The target was a RelE/ParE family toxin from a type II toxin-antitoxin system of Bacteroidota. The site was a largely helical surface, with exposed aromatic and aliphatic side chains lying among charged ones.

Target sequence: MTPSNIIWSPTARLTYFNILEYLNEKWTIKELKFFINRTETVIQNISIHPKLYSYSKESDIYKCVLVKQVSLFYIIKDEYVELLIFWDNRQDLTKLSNI

Starting binder, a nanobody: QVQLQESGGGLVQAGGSLRLSCAASGRLVSFFPYGWYRQAPGKEREFVATITALDSTNYADSVKGRFTISRDNAKNTVYLQMNSLKPEDTAVYYCAATPHPLTSSVRRRERNYDYWGQGTQVTVSS

A model of the two together, with the target as the first chain:
């Protein structure tokens, strides 16, 4: 089975980076490395099995819970999968939501 | 924001060794995946090696066993140790990085790297 191409939207790139900054500031290097590894694993799973995770018929958007406080939203397109946003409920009222 | 600068290129006899360095500056650069690419005159740029934030490595078949990618996070520097050099290794070598993780299936594709250095010339004489 050929893995799907993964495209990172600008919002996904920004929200991922901001989560790393938060973890680097407020948590240990262990939690930061765990999050990086978890994210890589999930994206690998999505590339191989795009429909593996939770799906909303209403929006045609897929959701994977990465860790308790962070979810990854993505959409399946004809030739690729697009990562839309890393949603951090503990930071949804921060300056990051304005990007 | 992220800047990459290669160094360590030069002229070397076949069978010799060189170590390339890629100095990175910017926020969180120690947590990025990195890659080395090379371009010989008149050829397309090709994958050489990659290293993840967790130090998992991957190599092009043409360099396996001769080249080693590594990193020193205290210095924000990625290295390419090149041993048993051949004239075919003559190229401009580029360091590349991106802030987000790459899966094993896409790590070799240059389009997945956001930041690139200016390159360093390696010339291997016969």
């Amino acid at each position: 089975m050929t893995p799907s191409n993964i495209i990172w939207s600008p919002t996904a790139r920004l929200t991922y980076f901001n989560i790393l900054e938060y973890l680097n500031e407020k948590w240990t290097i262990k939690e930061l490395k765990f999050f990086i590894n978890r994210t890589e694993t999930v994206i690998q799973n999505i590339s191989i099995h795009p429909k593996l995770y939770s799906y909303s018929k209403e929006s045609d958007i897929y959701k994977c819970v990465l860790v308790k406080q962070v979810s990854l939203f993505y959409i399946i397109k004809d030739e690729y999968v697009e990562l839309l946003i890393f949603w951090d409920n503990r930071q949804d009222l921060t300056k990051l939501s304005n990007i | 924001q992220v800047q990459l600068q290669e160094s360590g290129g030069g002229l070397v006899q076949a069978g010799g060794s060189l170590r390339l360095s890629c100095a990175a500056s910017g926020r969180l650069v120690s947590f990025f995946p990195y890659g080395w690419y090379r371009q010989a005159p008149g050829k397309e740029r090709e994958f050489v090696a990659t290293i993840t934030a967790l130090d998992s490595t991957n190599y092009a078949d043409s360099v396996k066993g001769r080249f080693t990618i590594s990193r020193d996070n205290a210095k924000n520097t990625v290295y390419l140790q090149m041993n048993s050099l051949k004239p075919e290794d003559t190229a401009v070598y580029y360091c590349a990085a991106t802030p987000h993780p790459l899966t094993s299936s896409v790590r070799r594709r240059e389009r997945n790297y956001d930041y690139w250095g200016q390159g360093t010339q390696v010339t291997v004489s016969s």

Both chains are numbered sequentially, so nanobody positions follow no antibody numbering scheme. All structures and effects on binding were computed, making them plausible estimates rather than measurements.

In the starting model, the binder's CDR1 lay across target F17, L20 and I36, while CDR2 met target K33, I36 and N37. CDR3 covered the patch around target W8, R13, Y16 and E40. Each trial made one substitution in the parent sequence, meaning the best design up to that point.

## Trial 1: H100→D

Binder H100, in CDR3, rested against target W8, R13 and Y16 and hydrogen-bonded to W8 and R13. Aspartate was predicted to destabilize the complex severely, and no reliable pose emerged. A short carboxylate probably could not replace the ring's packing and was costly to bury beside aromatic residues, even with an arginine nearby.

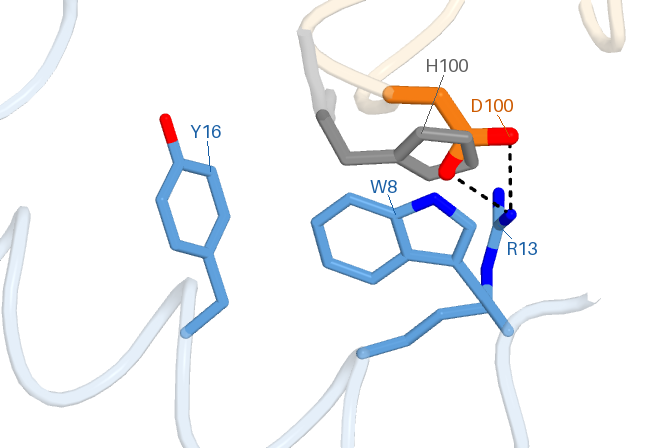
H100→D, with the old side chain in gray, the new one in orange, and target W8, R13 and Y16 in blue. Only one of the repeated predictions is pictured each time, with dashes for its possible hydrogen bonds; the text follows the consensus of the predictions, so the two can differ.

## Trial 2: L102→H

Binder L102, in CDR3, only grazed target E40. With histidine, predicted binding was weaker and the docking uncertain. So marginal a contact did not explain the loss.

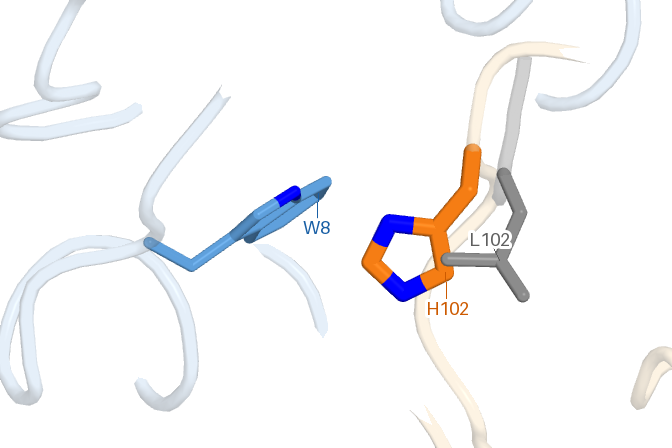
L102→H beside target W8.

## Trial 3: R27→Y

In CDR1, binder R27 formed a salt bridge with target E21. Tyrosine was expected to hurt, and the variant could not be placed with confidence. The simplest reading was that a neutral ring could not replace the charge pair.

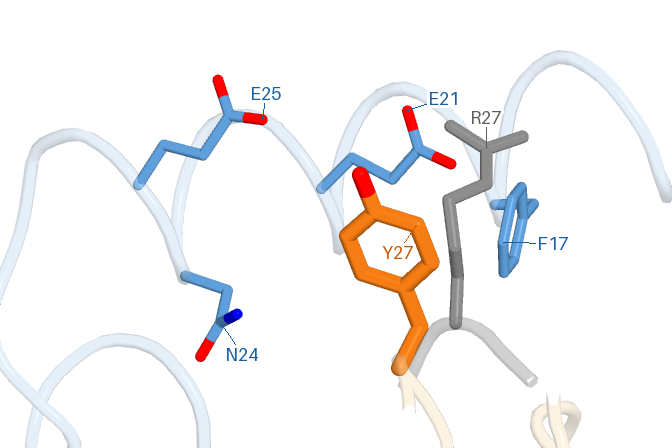
R27→Y with target F17, E21, N24 and E25.

## Trial 4: S104→D

Binder S104, in CDR3, made only glancing contact with target Q44. Aspartate was predicted to be neutral and was not kept. D104 made a backbone hydrogen bond to Q44, but the salt bridge from binder R107 to target E40 disappeared. The gain and loss may have cancelled.

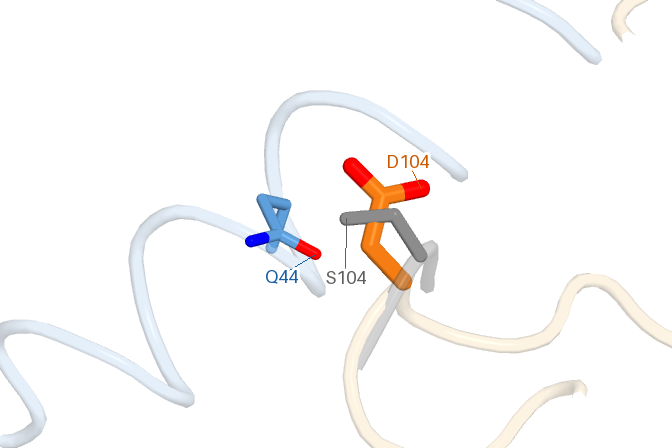
S104→D next to target Q44.

## Trial 5: L28→N

Binder L28, in CDR1, nestled among target F17, L20, E21 and N24 along one side of a helix. The asparagine variant was expected to be a weaker binder, and its pose was unresolved. Asparagine has roughly leucine's outline, but its polar amide presumably suited F17 and L20 less well.

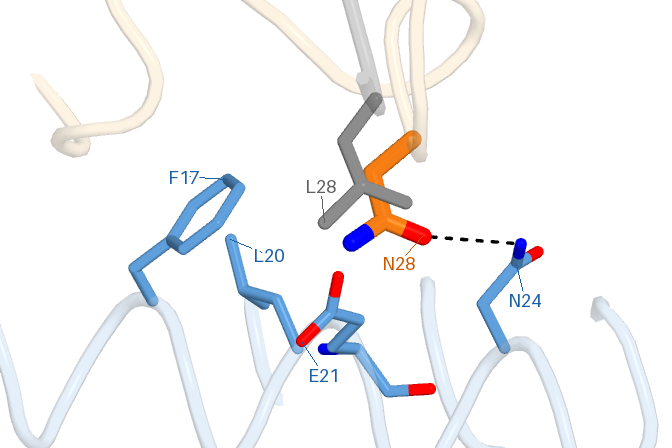
L28→N among target F17, L20, E21 and N24.

## Trial 6: R27→W

This trial put tryptophan in place of binder R27, the partner of target E21. It was predicted to be strongly deleterious, with no dependable model of the contacts. Like tyrosine, it removed the positive charge, and its greater bulk may have been harder still to accommodate.

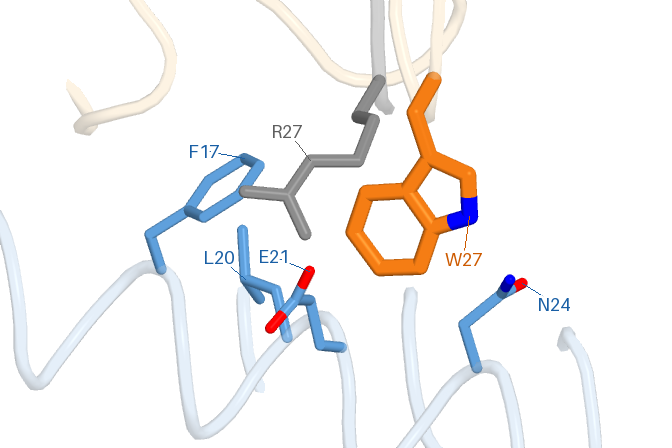
R27→W with target F17, L20, E21 and N24.

## Trial 7: P99→Q

Binder P99, in CDR3, leaned on target F17. With glutamine, predicted binding was much weaker and the binding mode unclear. A flexible, polar side chain was probably a poor cover for the phenyl ring.

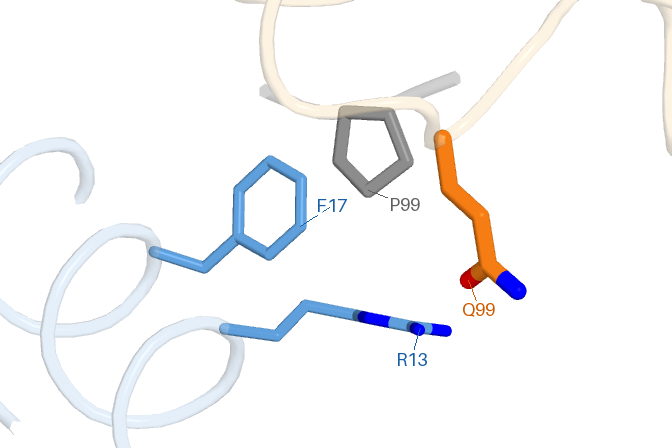
P99→Q near target R13 and F17.

## Trial 8: T103→Y

Further along CDR3, binder T103 sat against target I43 and Q44. Tyrosine was expected to hurt badly, and no convincing pose was found. The loop may have run too close to this helix to admit a large ring.

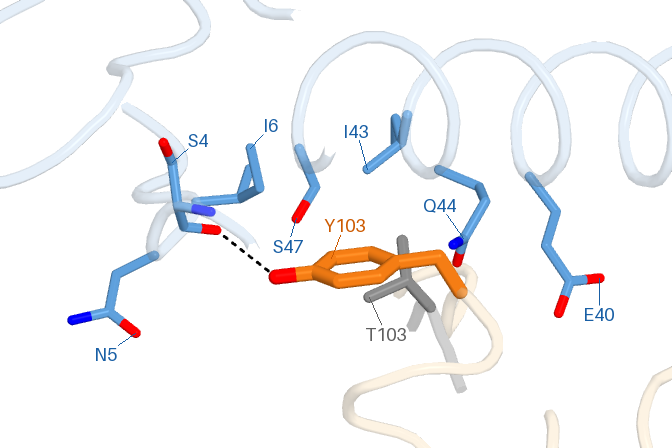
T103→Y with target S4, N5, I6, E40, I43, Q44 and S47.

## Trial 9: R107→P

Binder R107, also in CDR3, paired with the carboxylate of target E40. Proline was predicted to destabilize the complex, whose geometry became uncertain. Proline cannot form that salt bridge and also restricts the backbone, so either effect could have contributed.

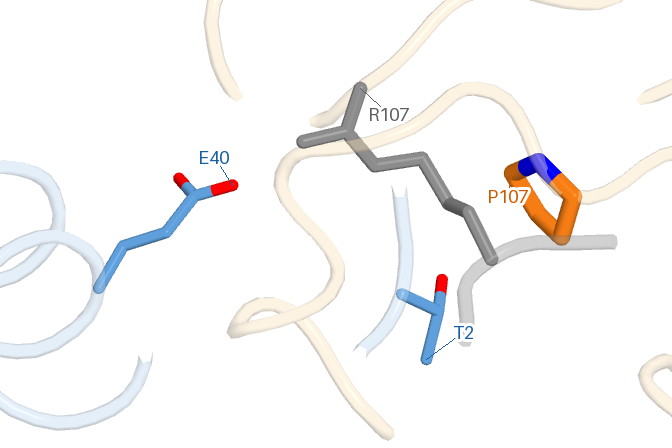
R107→P with target T2 and E40.

## Trial 10: P101→T

Binder P101, in CDR3, was tucked among target W8, Y16, T39 and E40, where a strand met helices. The threonine variant was expected to be a much weaker binder and had no trustworthy pose. Proline's compact ring probably both filled this niche and held the loop in shape.

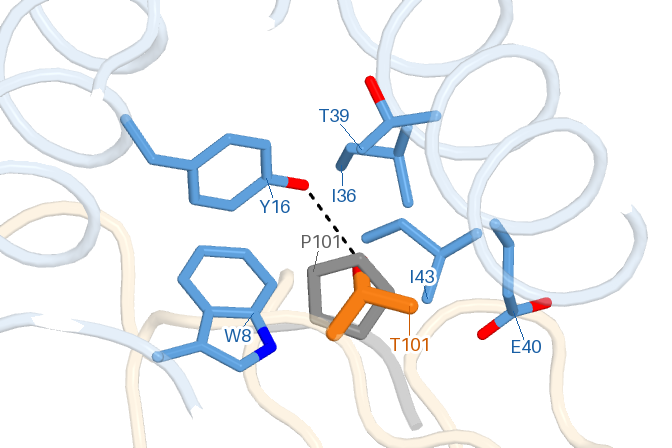
P101→T among target W8, Y16, I36, T39, E40 and I43.

## Trial 11: H100→P

Here proline replaced binder H100, the ring lying against target W8, R13 and Y16. The substitution was predicted to be highly deleterious, leaving the binder's placement in doubt. Proline lacks histidine's reach and side-chain hydrogen bonding, and a run of prolines at binder positions 99 to 101 may also have distorted the loop.

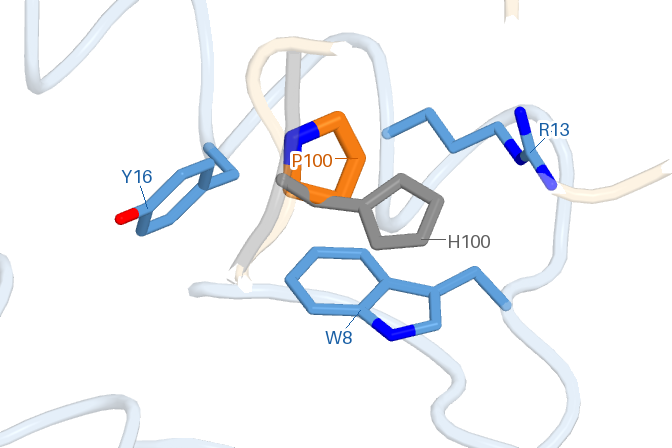
H100→P beside target W8, R13 and Y16.

## Trial 12: H100→N

Binder H100, with its hydrogen bonds to target W8 and R13, was next changed to asparagine. Predicted binding was weaker, though the penalty was smaller than for aspartate or proline. The new contacts could not be assigned reliably. A neutral amide may have mimicked some of histidine's polar character without supplying its packing surface.

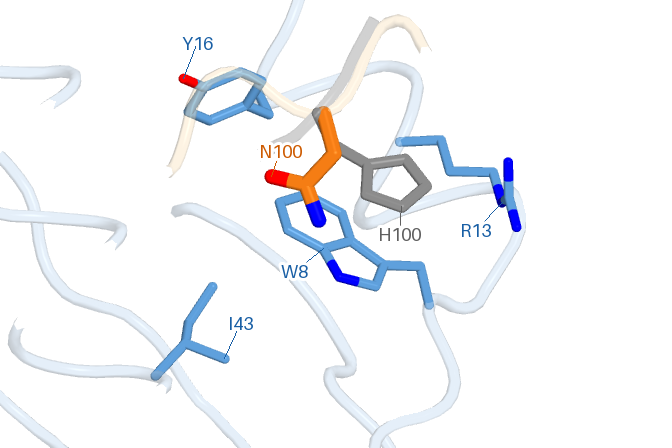
H100→N, with the variant laid onto the earlier design's pose, beside target W8, R13, Y16 and I43.

## Trial 13: P99→I

Isoleucine replaced binder P99, which had touched target F17. This was predicted to be beneficial, and the variant became the parent sequence. I99 kept the F17 contact and also reached target R13, although binder S105 no longer touched target P3. Taken with the glutamine result, this suggested that the position rewarded nonpolar surface and did not require proline's rigidity.

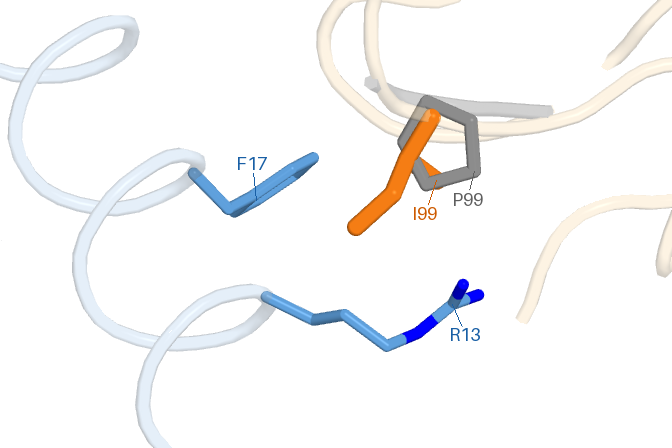
P99→I near target R13 and F17.

## Trial 14: H100→F

In the new parent sequence, binder H100 still combined hydrogen bonding and packing at the patch formed by target W8, R13 and Y16. Phenylalanine was expected to hurt. F100 lay against the same residues but lost the hydrogen bonds, suggesting that a ring alone was insufficient.

Other contacts shifted too. Binder F32 lost target F17 and binder I99 lost target R13, while binder S105 regained target P3 and binder R109 hydrogen-bonded to target N5. Those gains apparently did not compensate.

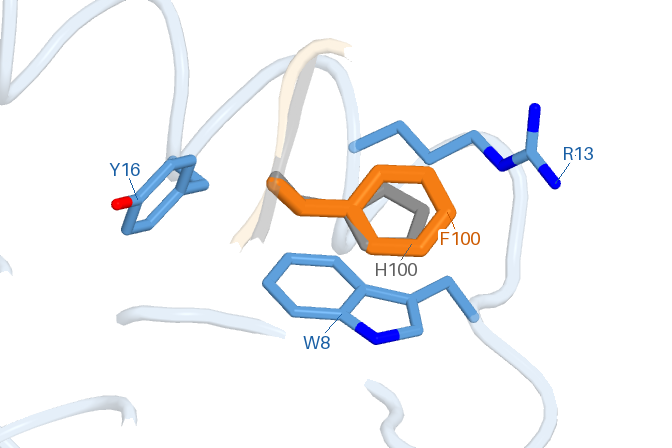
H100→F beside target W8, R13 and Y16.

## Trial 15: P101→A

Binder P101, enclosed by target W8, Y16, T39 and E40, was changed to alanine. This was predicted to destabilize the complex greatly, and no pose was well supported. Since a small nonpolar residue and threonine both fared poorly, proline's particular shape or backbone constraint seemed to matter.

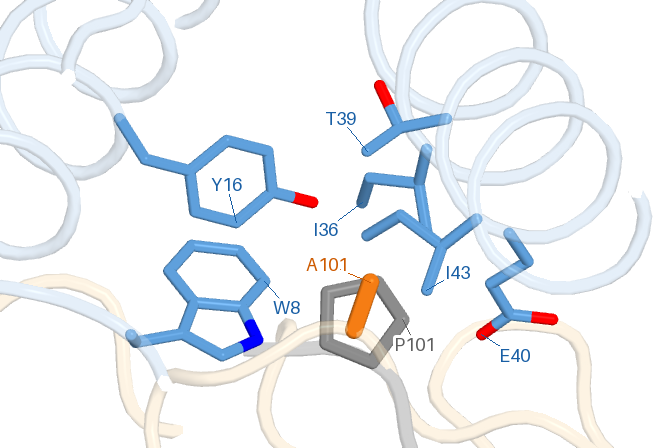
P101→A among target W8, Y16, I36, T39, E40 and I43.

## Trial 16: L28→V

Valine replaced binder L28 in its seat on target F17, L20, E21 and N24. Predicted binding was far weaker, and the interface could not be modelled with confidence. Hydrophobicity alone was apparently not enough. Valine is shorter and branches nearer the backbone, so reach and shape may explain why it cost more than asparagine had in the earlier parent sequence.

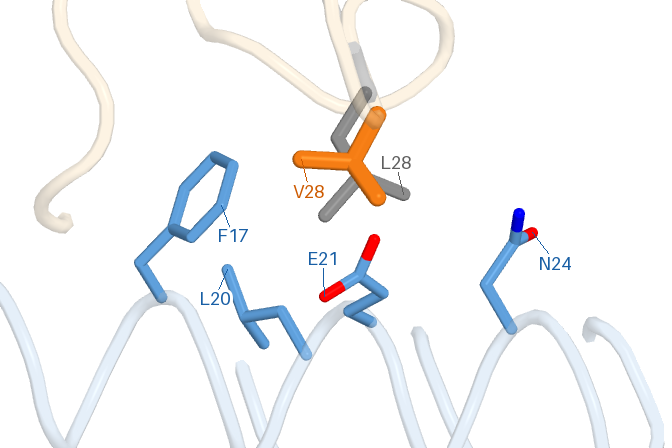
L28→V among target F17, L20, E21 and N24.

## Trial 17: V106→Q

Binder V106, in CDR3, had no consistent contact with the target. The glutamine variant was expected to be a much stronger binder and became the parent sequence, retaining I99. Q106 hydrogen-bonded to target N5 and to the backbone of target I6, a strand residue. Its longer side chain and terminal amide probably anchored the loop to polar groups that valine could not engage.

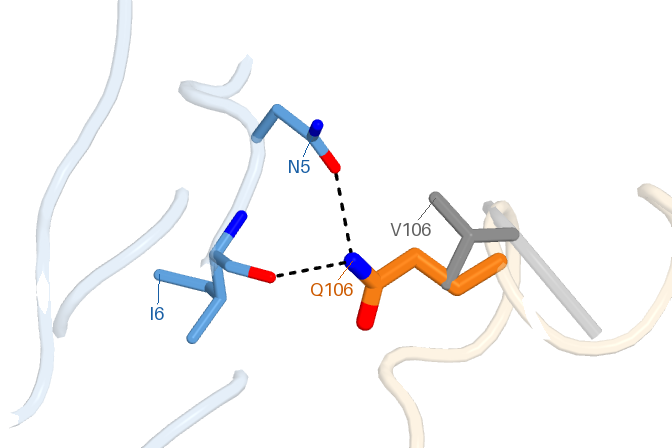
V106→Q with target N5 and I6.

## Trial 18: L54→D

In CDR2, binder L54 lay against target K33 and N37. Aspartate was predicted to be strongly deleterious. D54 made no lasting target contact, not even a salt bridge to K33. Binder I99 also lost target R13, and binder Q106 lost its hydrogen bond to target N5. Leucine had probably covered the aliphatic parts of K33 and N37, and removing that support may have shifted the binder.

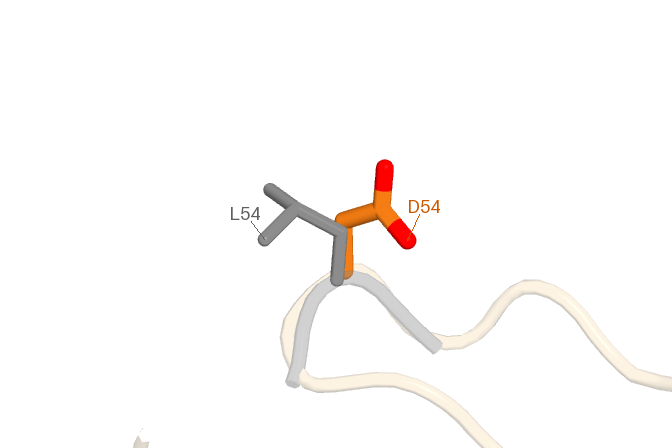
L54→D, with the old binder laid onto the new pose and no target residue close enough to be drawn.

## The resulting design

The best design carried P99→I and V106→Q. Its predicted binding was much stronger than that of the start, and its interface was modelled with confidence.

Final sequence: QVQLQESGGGLVQAGGSLRLSCAASGRLVSFFPYGWYRQAPGKEREFVATITALDSTNYADSVKGRFTISRDNAKNTVYLQMNSLKPEDTAVYYCAATIHPLTSSQRRRERNYDYWGQGTQVTVSS

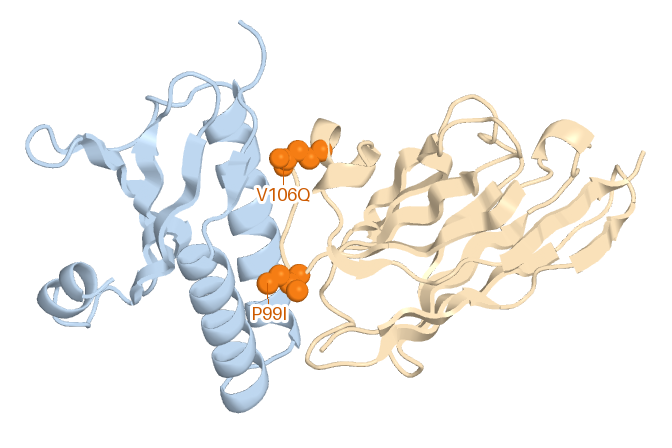
The whole final complex, with the target in pale blue, the binder in pale orange, and the changed side chains, I99 and Q106, as orange spheres.

## What this target wanted

The predictions favored a closely fitted CDR3 core. At binder position 100, histidine offered both a ring and hydrogen bonds to the patch around target W8, R13 and Y16, and proline at 101 filled the adjoining niche. Binder position 99 did best with a nonpolar side chain spanning target R13 and F17, and 106 with an amide long enough to reach target N5 and I6.

Around that core, the models favored leucines at binder positions 28 and 54, a compact residue at 103, and arginines at 27 and 107 opposite target E21 and E40. Binder F31, F32, A53 and D114 also contacted the target but were never varied.

The predictions argued against polar or charged groups at the nonpolar contacts, shortening binder L28, large aromatics at binder positions 27 and 103, and trading the hydrogen bonds of binder H100 for packing alone.